The target is a YdhG-like domain-containing protein from Bacteroidota, and the binder is a nanobody (VHH).

Target sequence: MKTFKDVDEYINIFLSEGQESLKEMRSVITKLLVVPGESISYEMPAYNINGRPLLYFASFKNHIGFYALPSAHAEFYKGLAKYKKGKGSVQFPLAERLPLELISKIVKFRVTKIL

Starting nanobody sequence: EVQLVESGGGVVQPGGSLRLSCAASGFISSIAFMYWYRQAAGIERELIASIIKNRYTGYVKSVKGRFTISRDNSENTMYLQMNSLRAEDTGLYYCATGSADGVGSEEDLHWGQGTLVTVSS

Backbone model:
Amino acid sequence: MKTFKDVDEYINIFLSEGQESLKEMRSVITKLLVVPGESISYEMPAYNINGRPLLYFASFKNHIGFYALPSAHAEFYKGLAKYKKGKGSVQFPLAERLPLELISKIVKFRVTKIL
Amino acid sequence: EVQLVESGGGVVQPGGSLRLSCAASGFISSIAFMYWYRQAAGIERELIASIIKNRYTGYVKSVKGRFTISRDNSENTMYLQMNSLRAEDTGLYYCATGSADGVGSEEDLHWGQGTLVTVSS
Repeated sequence: MKTFKDVDEYINIFLSEGQESLKEMRSVITKLLVVPGESISYEMPAYNINGRPLLYFASFKNHIGFYALPSAHAEFYKGLAKYKKGKGSVQFPLAERLPLELISKIVKFRVTKIL
Repeated sequence: EVQLVESGGGVVQPGGSLRLSCAASGFISSIAFMYWYRQAAGIERELIASIIKNRYTGYVKSVKGRFTISRDNSENTMYLQMNSLRAEDTGLYYCATGSADGVGSEEDLHWGQGTLVTVSS
């Protein structure tokens, strides 16, 4: 089990394609929150607002896993229809561009619900 | 349409303070996301602070501890209290807002015209 000090260290272990996608995902969050509560939890990048969980993401062999709670994913059901989904998670293939506008909308939705 | 008007810029010595204001008006009665950006000559605008629903504030490292973002009780005016000002803080300061109806329809930021802050020795 590998532990990471921070998200920078986490990102650095992946190949350039994975690093690029991870940096894009991180950028969506920082564009909304400037400096969110960023940490490593469950061996992946984790984000909070005032100590309350916001979302997680991780890189896998062929996709980015995005975890923003089941209710948020249900709210954006149509936009997420083409992606593989788990309980509270969505898989974005690394072979495709990340749907950054959709991801930004999901994050905004989560932020407004938390606050 | 949202209209944003910044004020409070001026000339100040290093170590001094300024308080910037951003008055929002227009059709959006419940603005959730508000930001301060700054732009030094010849450089792209940089996001420096955010306030969301008067419940969250965030700051970039270069201003954290020196600048404080806040909103008034009406939630239509945002402030940036700038303390311990340095020469590198010189620039045009813009407020910006993103609409958030909570269900996802989106938008470019709405921008003010900017207010100039000059920190001179």

The site spans two helical stretches of the target, T30 to L33 and E101 to T112, along with strand residue I49 and loop residues V34, V35, P36, N50 and L115. Numbering runs sequentially along each chain and follows no antibody scheme.

At the start, the nanobody meets this surface with F33 and Y35 from its first binding loop, CDR1, and with I52, K53, R55 and Y56 from CDR2. Its framework adds L47 and V60. Each mutant is made from, and compared with, the best design so far, called the baseline. All structures and outcomes here are predicted by a model, and none has been tested experimentally.

## Position 103

Problem: What happens with V to A at position 103, in the binder's CDR3?

Solution: Computed binding goes up, and this mutant becomes the baseline. V103 has no stable contact, whereas A103 rests against target E101 and hydrogen bonds through its backbone to target S104. The smaller side chain may let the loop settle against the helix. Elsewhere, binder I31 takes over from F33 at target T112, and binder Y35 and S50 add contacts with target L32 and L33, respectively.

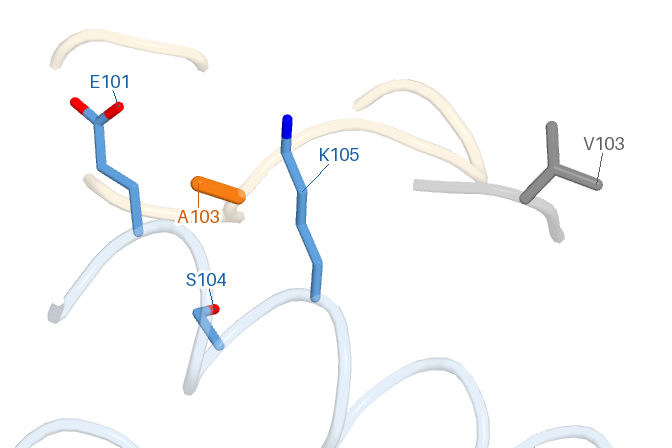
V to A at position 103, with the old binder overlaid on the new pose, the old side chain gray, the new one orange and target E101, S104 and K105 blue. These views use one predicted model apiece and draw its polar contacts as dashes; the description keeps to bonds found in a majority of the models.

## Positions 35 and 53

Problem: How does the binder respond to Y to G at position 35 in CDR1 with K to G at position 53 in CDR2?

Solution: Computed binding goes down sharply, so the baseline stays. Binder Y35 touches target L32 and hydrogen bonds to its backbone, while binder K53 bonds to the backbone of target T112 and lies against L115. Glycine has no side chain for either job, and the model cannot place the mutant reliably. Either replacement, or both, could be responsible.

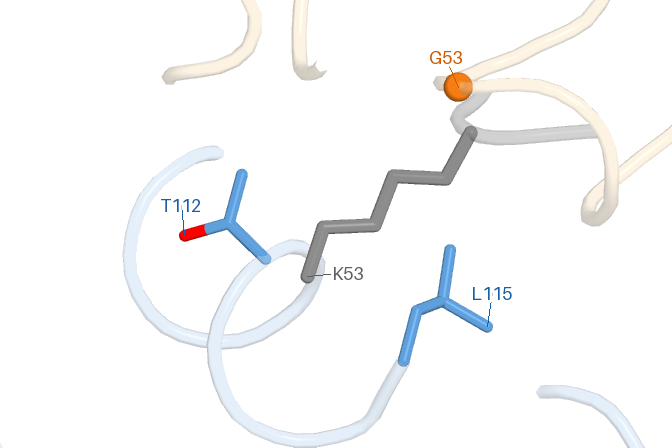
K to G at position 53 near target T112 and L115, with the mutant overlaid on the earlier pose.

## Positions 98 and 105

Problem: What follows from G to D at position 98 and S to T at position 105, both in CDR3?

Solution: The pair sends computed binding up, and both are carried forward. Where G98 has no lasting contact, D98 forms a salt bridge with target K108. Binder position 105 has no steady partner before or after. Pairing opposite charges is a plausible explanation, although no mutant tests either replacement alone.

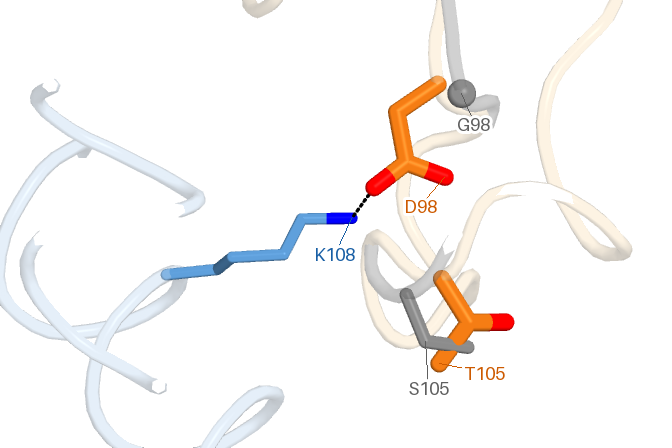
G to D at position 98 and S to T at position 105, with target K108.

## Positions 53 and 100

Problem: What comes of K to W at position 53 in CDR2 together with A to E at position 100 in CDR3?

Solution: Computed binding goes down, and neither is kept. W53 still touches target L115 but loses lysine's packing and hydrogen bond at target T112. E100 only grazes target K108, as alanine does. Binder Y56 also loses contact with target I49. The rigid tryptophan may be unable to follow lysine's path to the backbone, though its share of the loss is unknown.

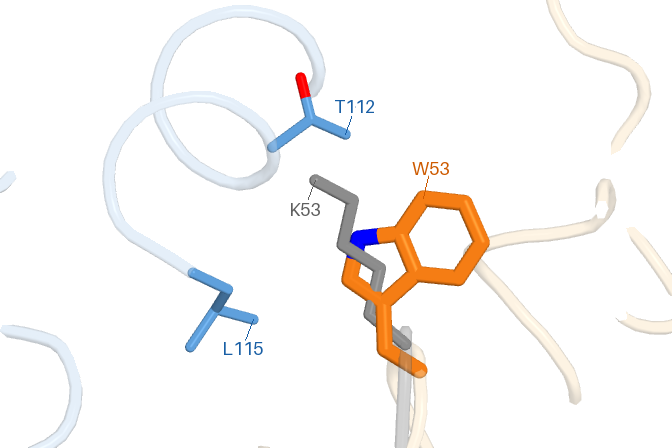
K to W at position 53, beside target T112 and L115.

## Position 99

Problem: How does S to T at position 99, in CDR3, compare with the baseline?

Solution: Computed binding holds about level, so serine stays. Both residues hydrogen bond to target K108 through their own backbone, which probably makes the extra methyl group unimportant.

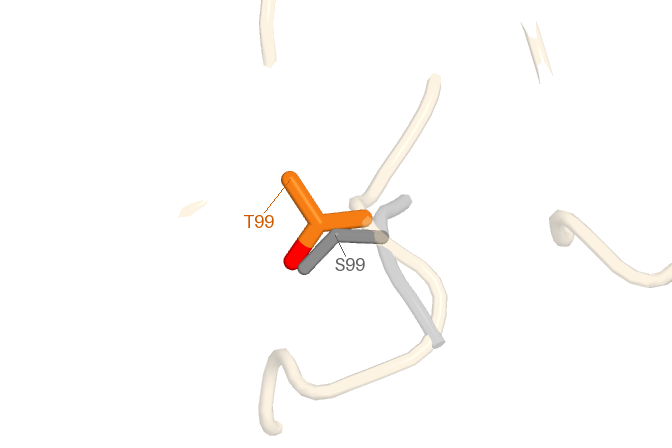
S to T at position 99, with no target residue close enough to draw.

## Positions 98 and 103

Problem: What happens when CDR3 takes D to G at position 98 and A to V at position 103?

Solution: Computed binding goes far down, and the baseline keeps D98 and A103. G98 gives up the salt bridge to target K108. V103 still touches target K105 but loses the packing on target E101 and the bond to target S104, which binder G104 picks up. This supports the value of D98 and A103 as a pair without separating their contributions.

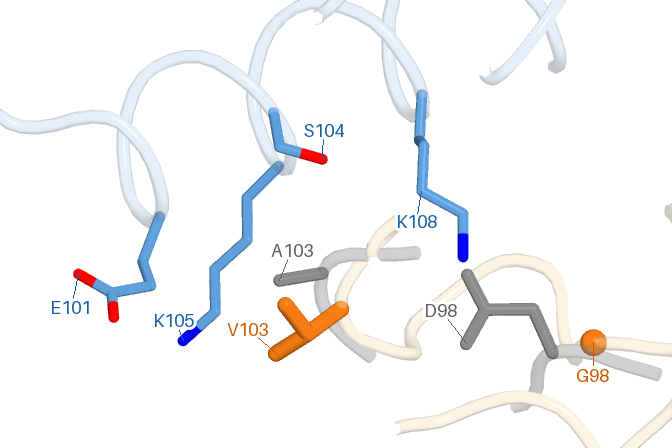
A to V at position 103 and D to G at position 98, with target E101, S104, K105 and K108.

## Position 50

Problem: What is the effect of S to L at position 50, in CDR2?

Solution: Leucine takes computed binding down and is dropped. S50 lightly brushes target L32, L33 and V34. L50 packs against V34, but binder L47 loses its contact with target K31. Although the neighbours are hydrophobic, the extra bulk may shift the nearby framework.

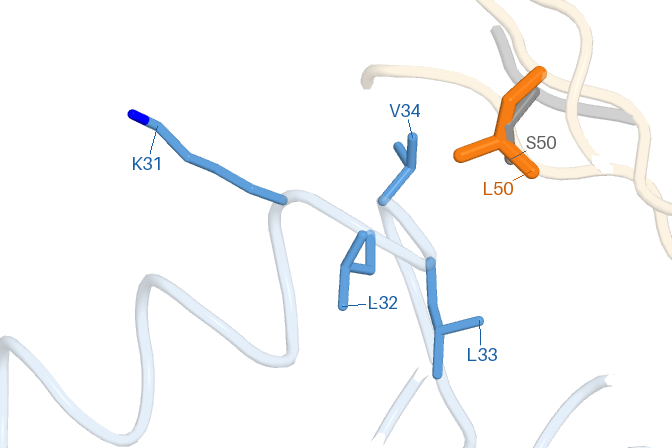
S to L at position 50, with target K31, L32, L33 and V34.

## Position 108

Problem: How does the binder fare with D to S at position 108, in CDR3?

Solution: Computed binding goes up, making this the new baseline. Binder D108 sits near target E101, bringing two negative charges together. Neutral S108 makes no steady contact, so the gain probably reflects relief from repulsion. In this model, binder Y35 also gains a bond to the backbone of target L32, and binder I31 replaces F33 against target T112.

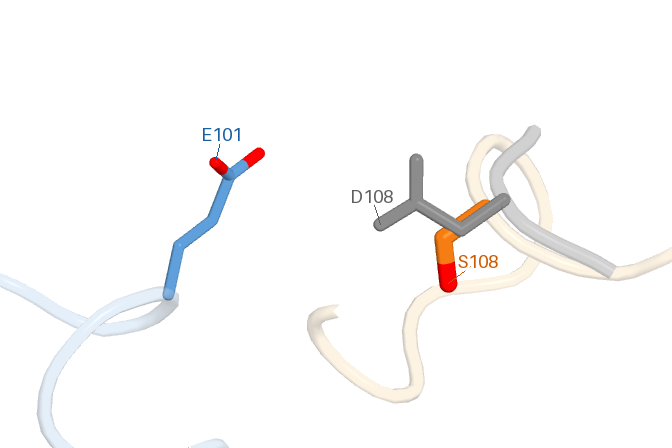
D to S at position 108, with target E101.

## Positions 28 and 99

Problem: What results from I to T at position 28 in CDR1 plus S to T at position 99 in CDR3?

Solution: There is little change in computed binding, and the baseline stands. Binder position 28 has no stable contact with either side chain, and T99 preserves the backbone bond to target K108. Contacts around target T112 and L32 rearrange with no evident net effect.

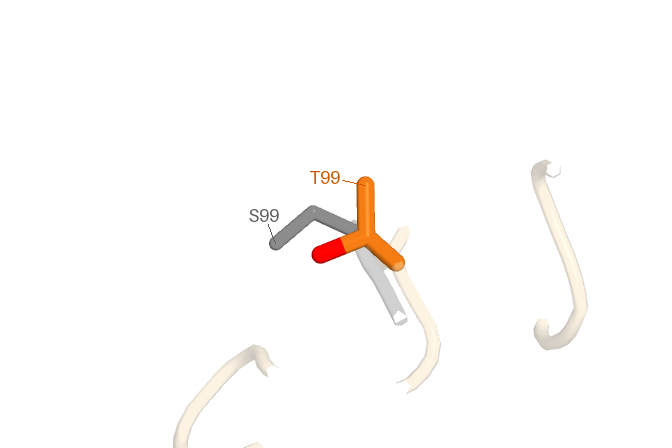
S to T at position 99, with no target residue within drawing range.

## Position 28

Problem: What does I to T at position 28 do alone?

Solution: Computed binding stays about the same, and I28 remains. Neither residue engages the target consistently, which may explain why a hydrophobic and a polar side chain serve equally at this CDR1 position.

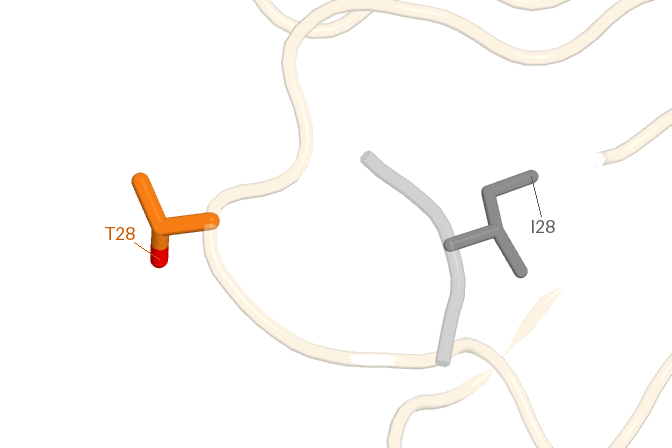
I to T at position 28, with the old binder overlaid on the new pose and no target residue near enough to show.

## Position 52

Problem: Where does I to V at position 52, in CDR2, leave the design?

Solution: Computed binding is essentially unchanged, so the baseline keeps isoleucine. I52 touches target V111 and L115, while the shorter V52 reaches only L115, and binder Y35 loses its bond to target L32. Valine shares isoleucine's branching next to the backbone, which may preserve enough of the fit.

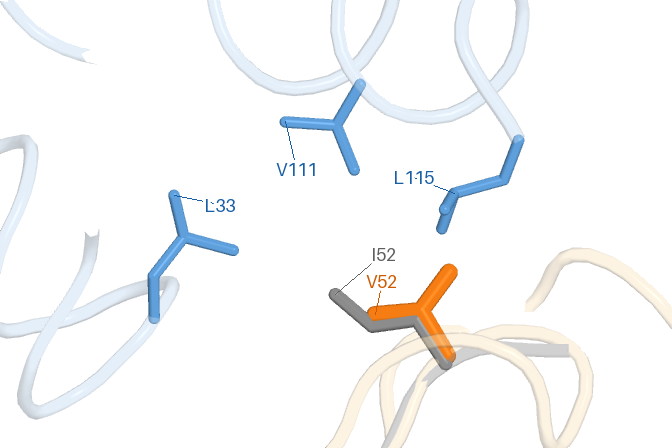
I to V at position 52, with target L33, V111 and L115.

## Position 99 again

Problem: What about S to M at position 99, which puts a longer side chain in CDR3?

Solution: Computed binding hardly moves, and methionine is not adopted. M99 makes the same backbone bond to target K108 as serine and threonine. The main chain appears to do the work for all three.

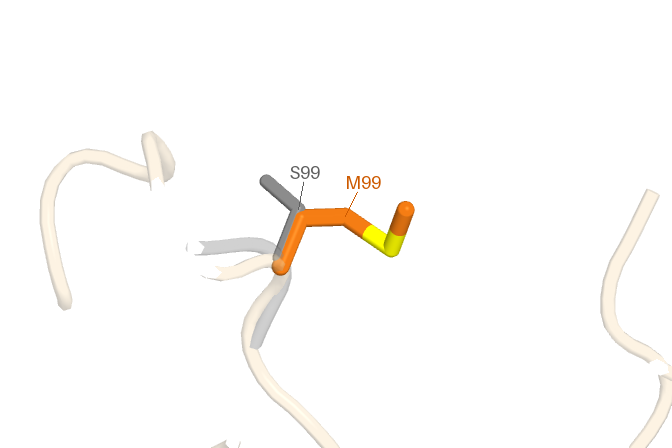
S to M at position 99, with no target residue close enough to appear.

## Position 56

Problem: How does Y to M at position 56, in CDR2, affect the binder?

Solution: Computed binding goes down steeply, and tyrosine stays. Y56 lies against target L33 and L115 while hydrogen bonding to the backbone of L33 and V35. M56 keeps that packing and adds target I49, but has no hydroxyl to make the bonds. Binder R55 also loses its bond to target N50, and binder V60 leaves target V34. Hydrophobic contact alone seems insufficient here.

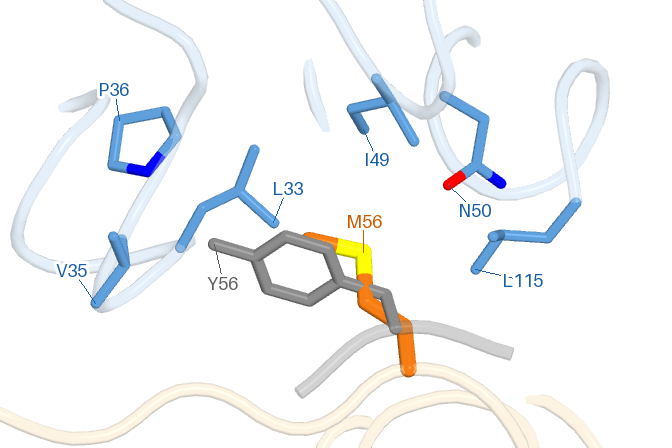
Y to M at position 56, with target L33, V35, I49, N50 and L115.

## Position 52 again

Problem: What happens with I to L at position 52, an exchange of isomers in CDR2?

Solution: This mutant sends computed binding far down and is set aside. Like valine, L52 keeps target L115 and loses V111, so that loss alone cannot explain the result. Here binder K53 also loses its hold on target T112 and L115, and binder I31 leaves T112. Leucine branches farther from the backbone than isoleucine or valine, and that shape may displace its neighbours.

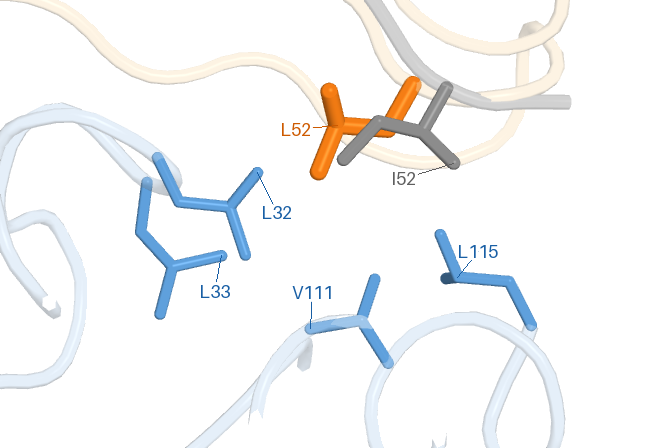
I to L at position 52, with target L32, L33, V111 and L115.

## Positions 56 and 104

Problem: What follows from Y to I at position 56 in CDR2 with G to S at position 104 in CDR3?

Solution: Computed binding goes down by a wide margin, leaving the baseline in place. I56 touches target I49 and L115 but lacks tyrosine's hydrogen bonds, and binder R55 again loses target N50. Binder S104 gains packing on target L32 and a backbone bond to target S104, both of which glycine only skims. The resemblance to the M56 mutant points toward the missing tyrosine, though serine may contribute.

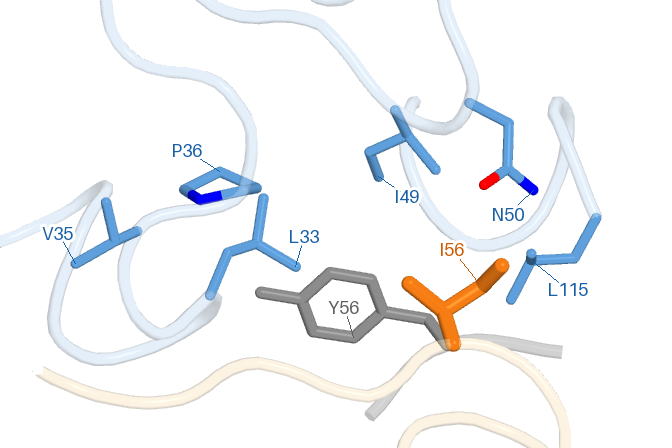
Y to I at position 56, with target L33, V35, I49, N50 and L115.

## Position 102

Problem: What is the outcome of G to S at position 102, in CDR3?

Solution: Computed binding goes down, so glycine is retained. S102 keeps the backbone bond to target K108 and adds a second hydrogen bond to it. Binder Y35 loses its bond to target L32, but that also happens in mutants with no predicted penalty. The contacts do not explain this result.

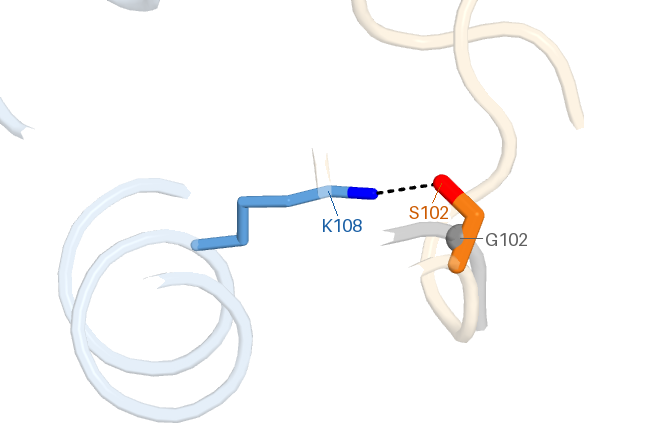
G to S at position 102, with target K108.

## Position 104

Problem: How does G to L at position 104, in CDR3, turn out?

Solution: With leucine, computed binding goes down, and the baseline holds. G104 only skims target L32, S104 and K108. L104 presses against target K31 and L32 and bonds through its backbone to target S104. However, binder A103 loses its own bond to that serine, and binder I31 leaves target T112. The added bulk may disturb how the loop sits.

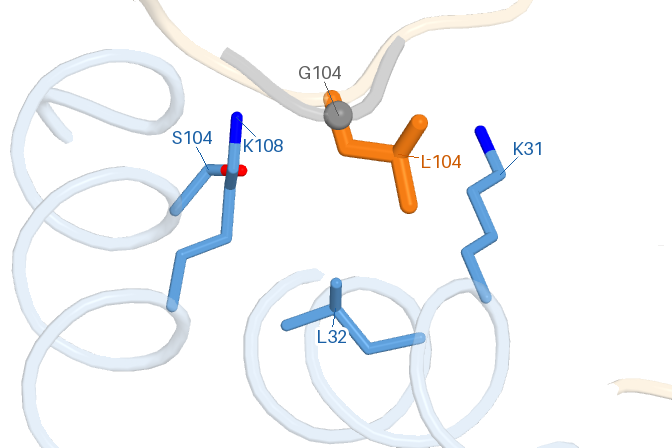
G to L at position 104, with target K31, L32, S104 and K108.

## Positions 56 and 58

Problem: What happens when CDR2 takes Y to D at position 56 and G to F at position 58?

Solution: Computed binding goes down heavily, and both are discarded. The model finds no trustworthy pose, so the new contacts are unknown. Aspartate lacks the ring that Y56 sets against target L33 and L115, while phenylalanine may crowd target L33 and V34, which G58 just brushes. Either could contribute.

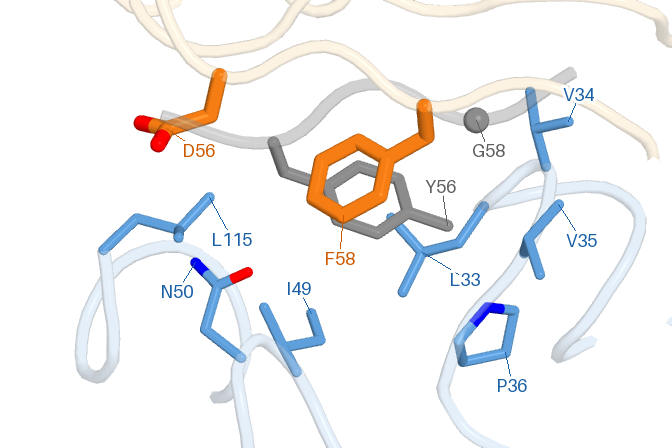
Y to D at position 56 and G to F at position 58, with target L33, V34, V35, I49 and L115.

## Positions 35 and 103

Problem: What comes of Y to D at position 35 in CDR1 with A to Y at position 103 in CDR3?

Solution: Together they drive computed binding far down, and neither is kept. The mutant cannot be placed with confidence. D35 puts a charge where tyrosine packs and bonds with target L32, and Y103 puts a large ring where alanine meets target E101 and S104. Both are plausible causes, and this mutant cannot distinguish them.

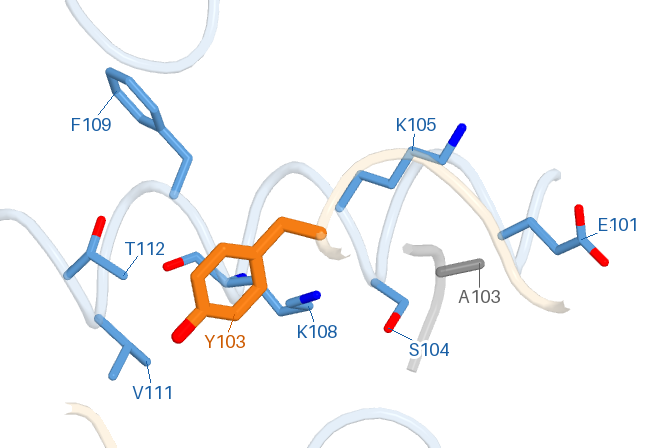
A to Y at position 103 near target E101, S104, K105 and K108, with the mutant overlaid on the earlier pose.

## What the predictions favor

The best design carries V to A at position 103, G to D at position 98, S to T at position 105 and D to S at position 108. Its computed binding is far above that of the start, and its modelled interface is moderately confident.

Final nanobody sequence: EVQLVESGGGVVQPGGSLRLSCAASGFISSIAFMYWYRQAAGIERELIASIIKNRYTGYVKSVKGRFTISRDNSENTMYLQMNSLRAEDTGLYYCATDSADGAGTEESLHWGQGTLVTVSS

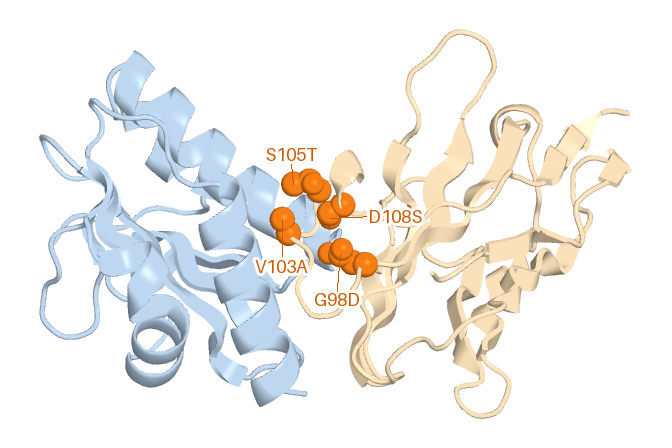
The final complex, with the target pale blue, the binder pale orange and side chains that differ from the start as orange spheres.

Around target L32, L33, V111 and L115, the predictions favor hydrophobic packing combined with hydrogen bonds to the target's backbone. Binder Y56 is the clearest case, and Y35 and K53 follow the same pattern, although they are changed only in double mutants. Binder position 52 suits isoleucine or valine. Binder I31, F33, L47, R55 and V60 complete this surface, but no replacement tests them.

Along the helix bearing target E101 and K108, the predictions favor a CDR3 with small residues and compatible charges: glycine at 102 and 104, alanine at 103, neutral serine at 108 and probably aspartate at 98. Binder positions 28 and 99 tolerate the replacements tried.

The predictions argue against losing the binder's Y56, placing leucine at its positions 50, 52 or 104, and leaving a negative charge beside target E101. An added contact is no guarantee of higher computed binding, especially when neighbouring residues lose theirs.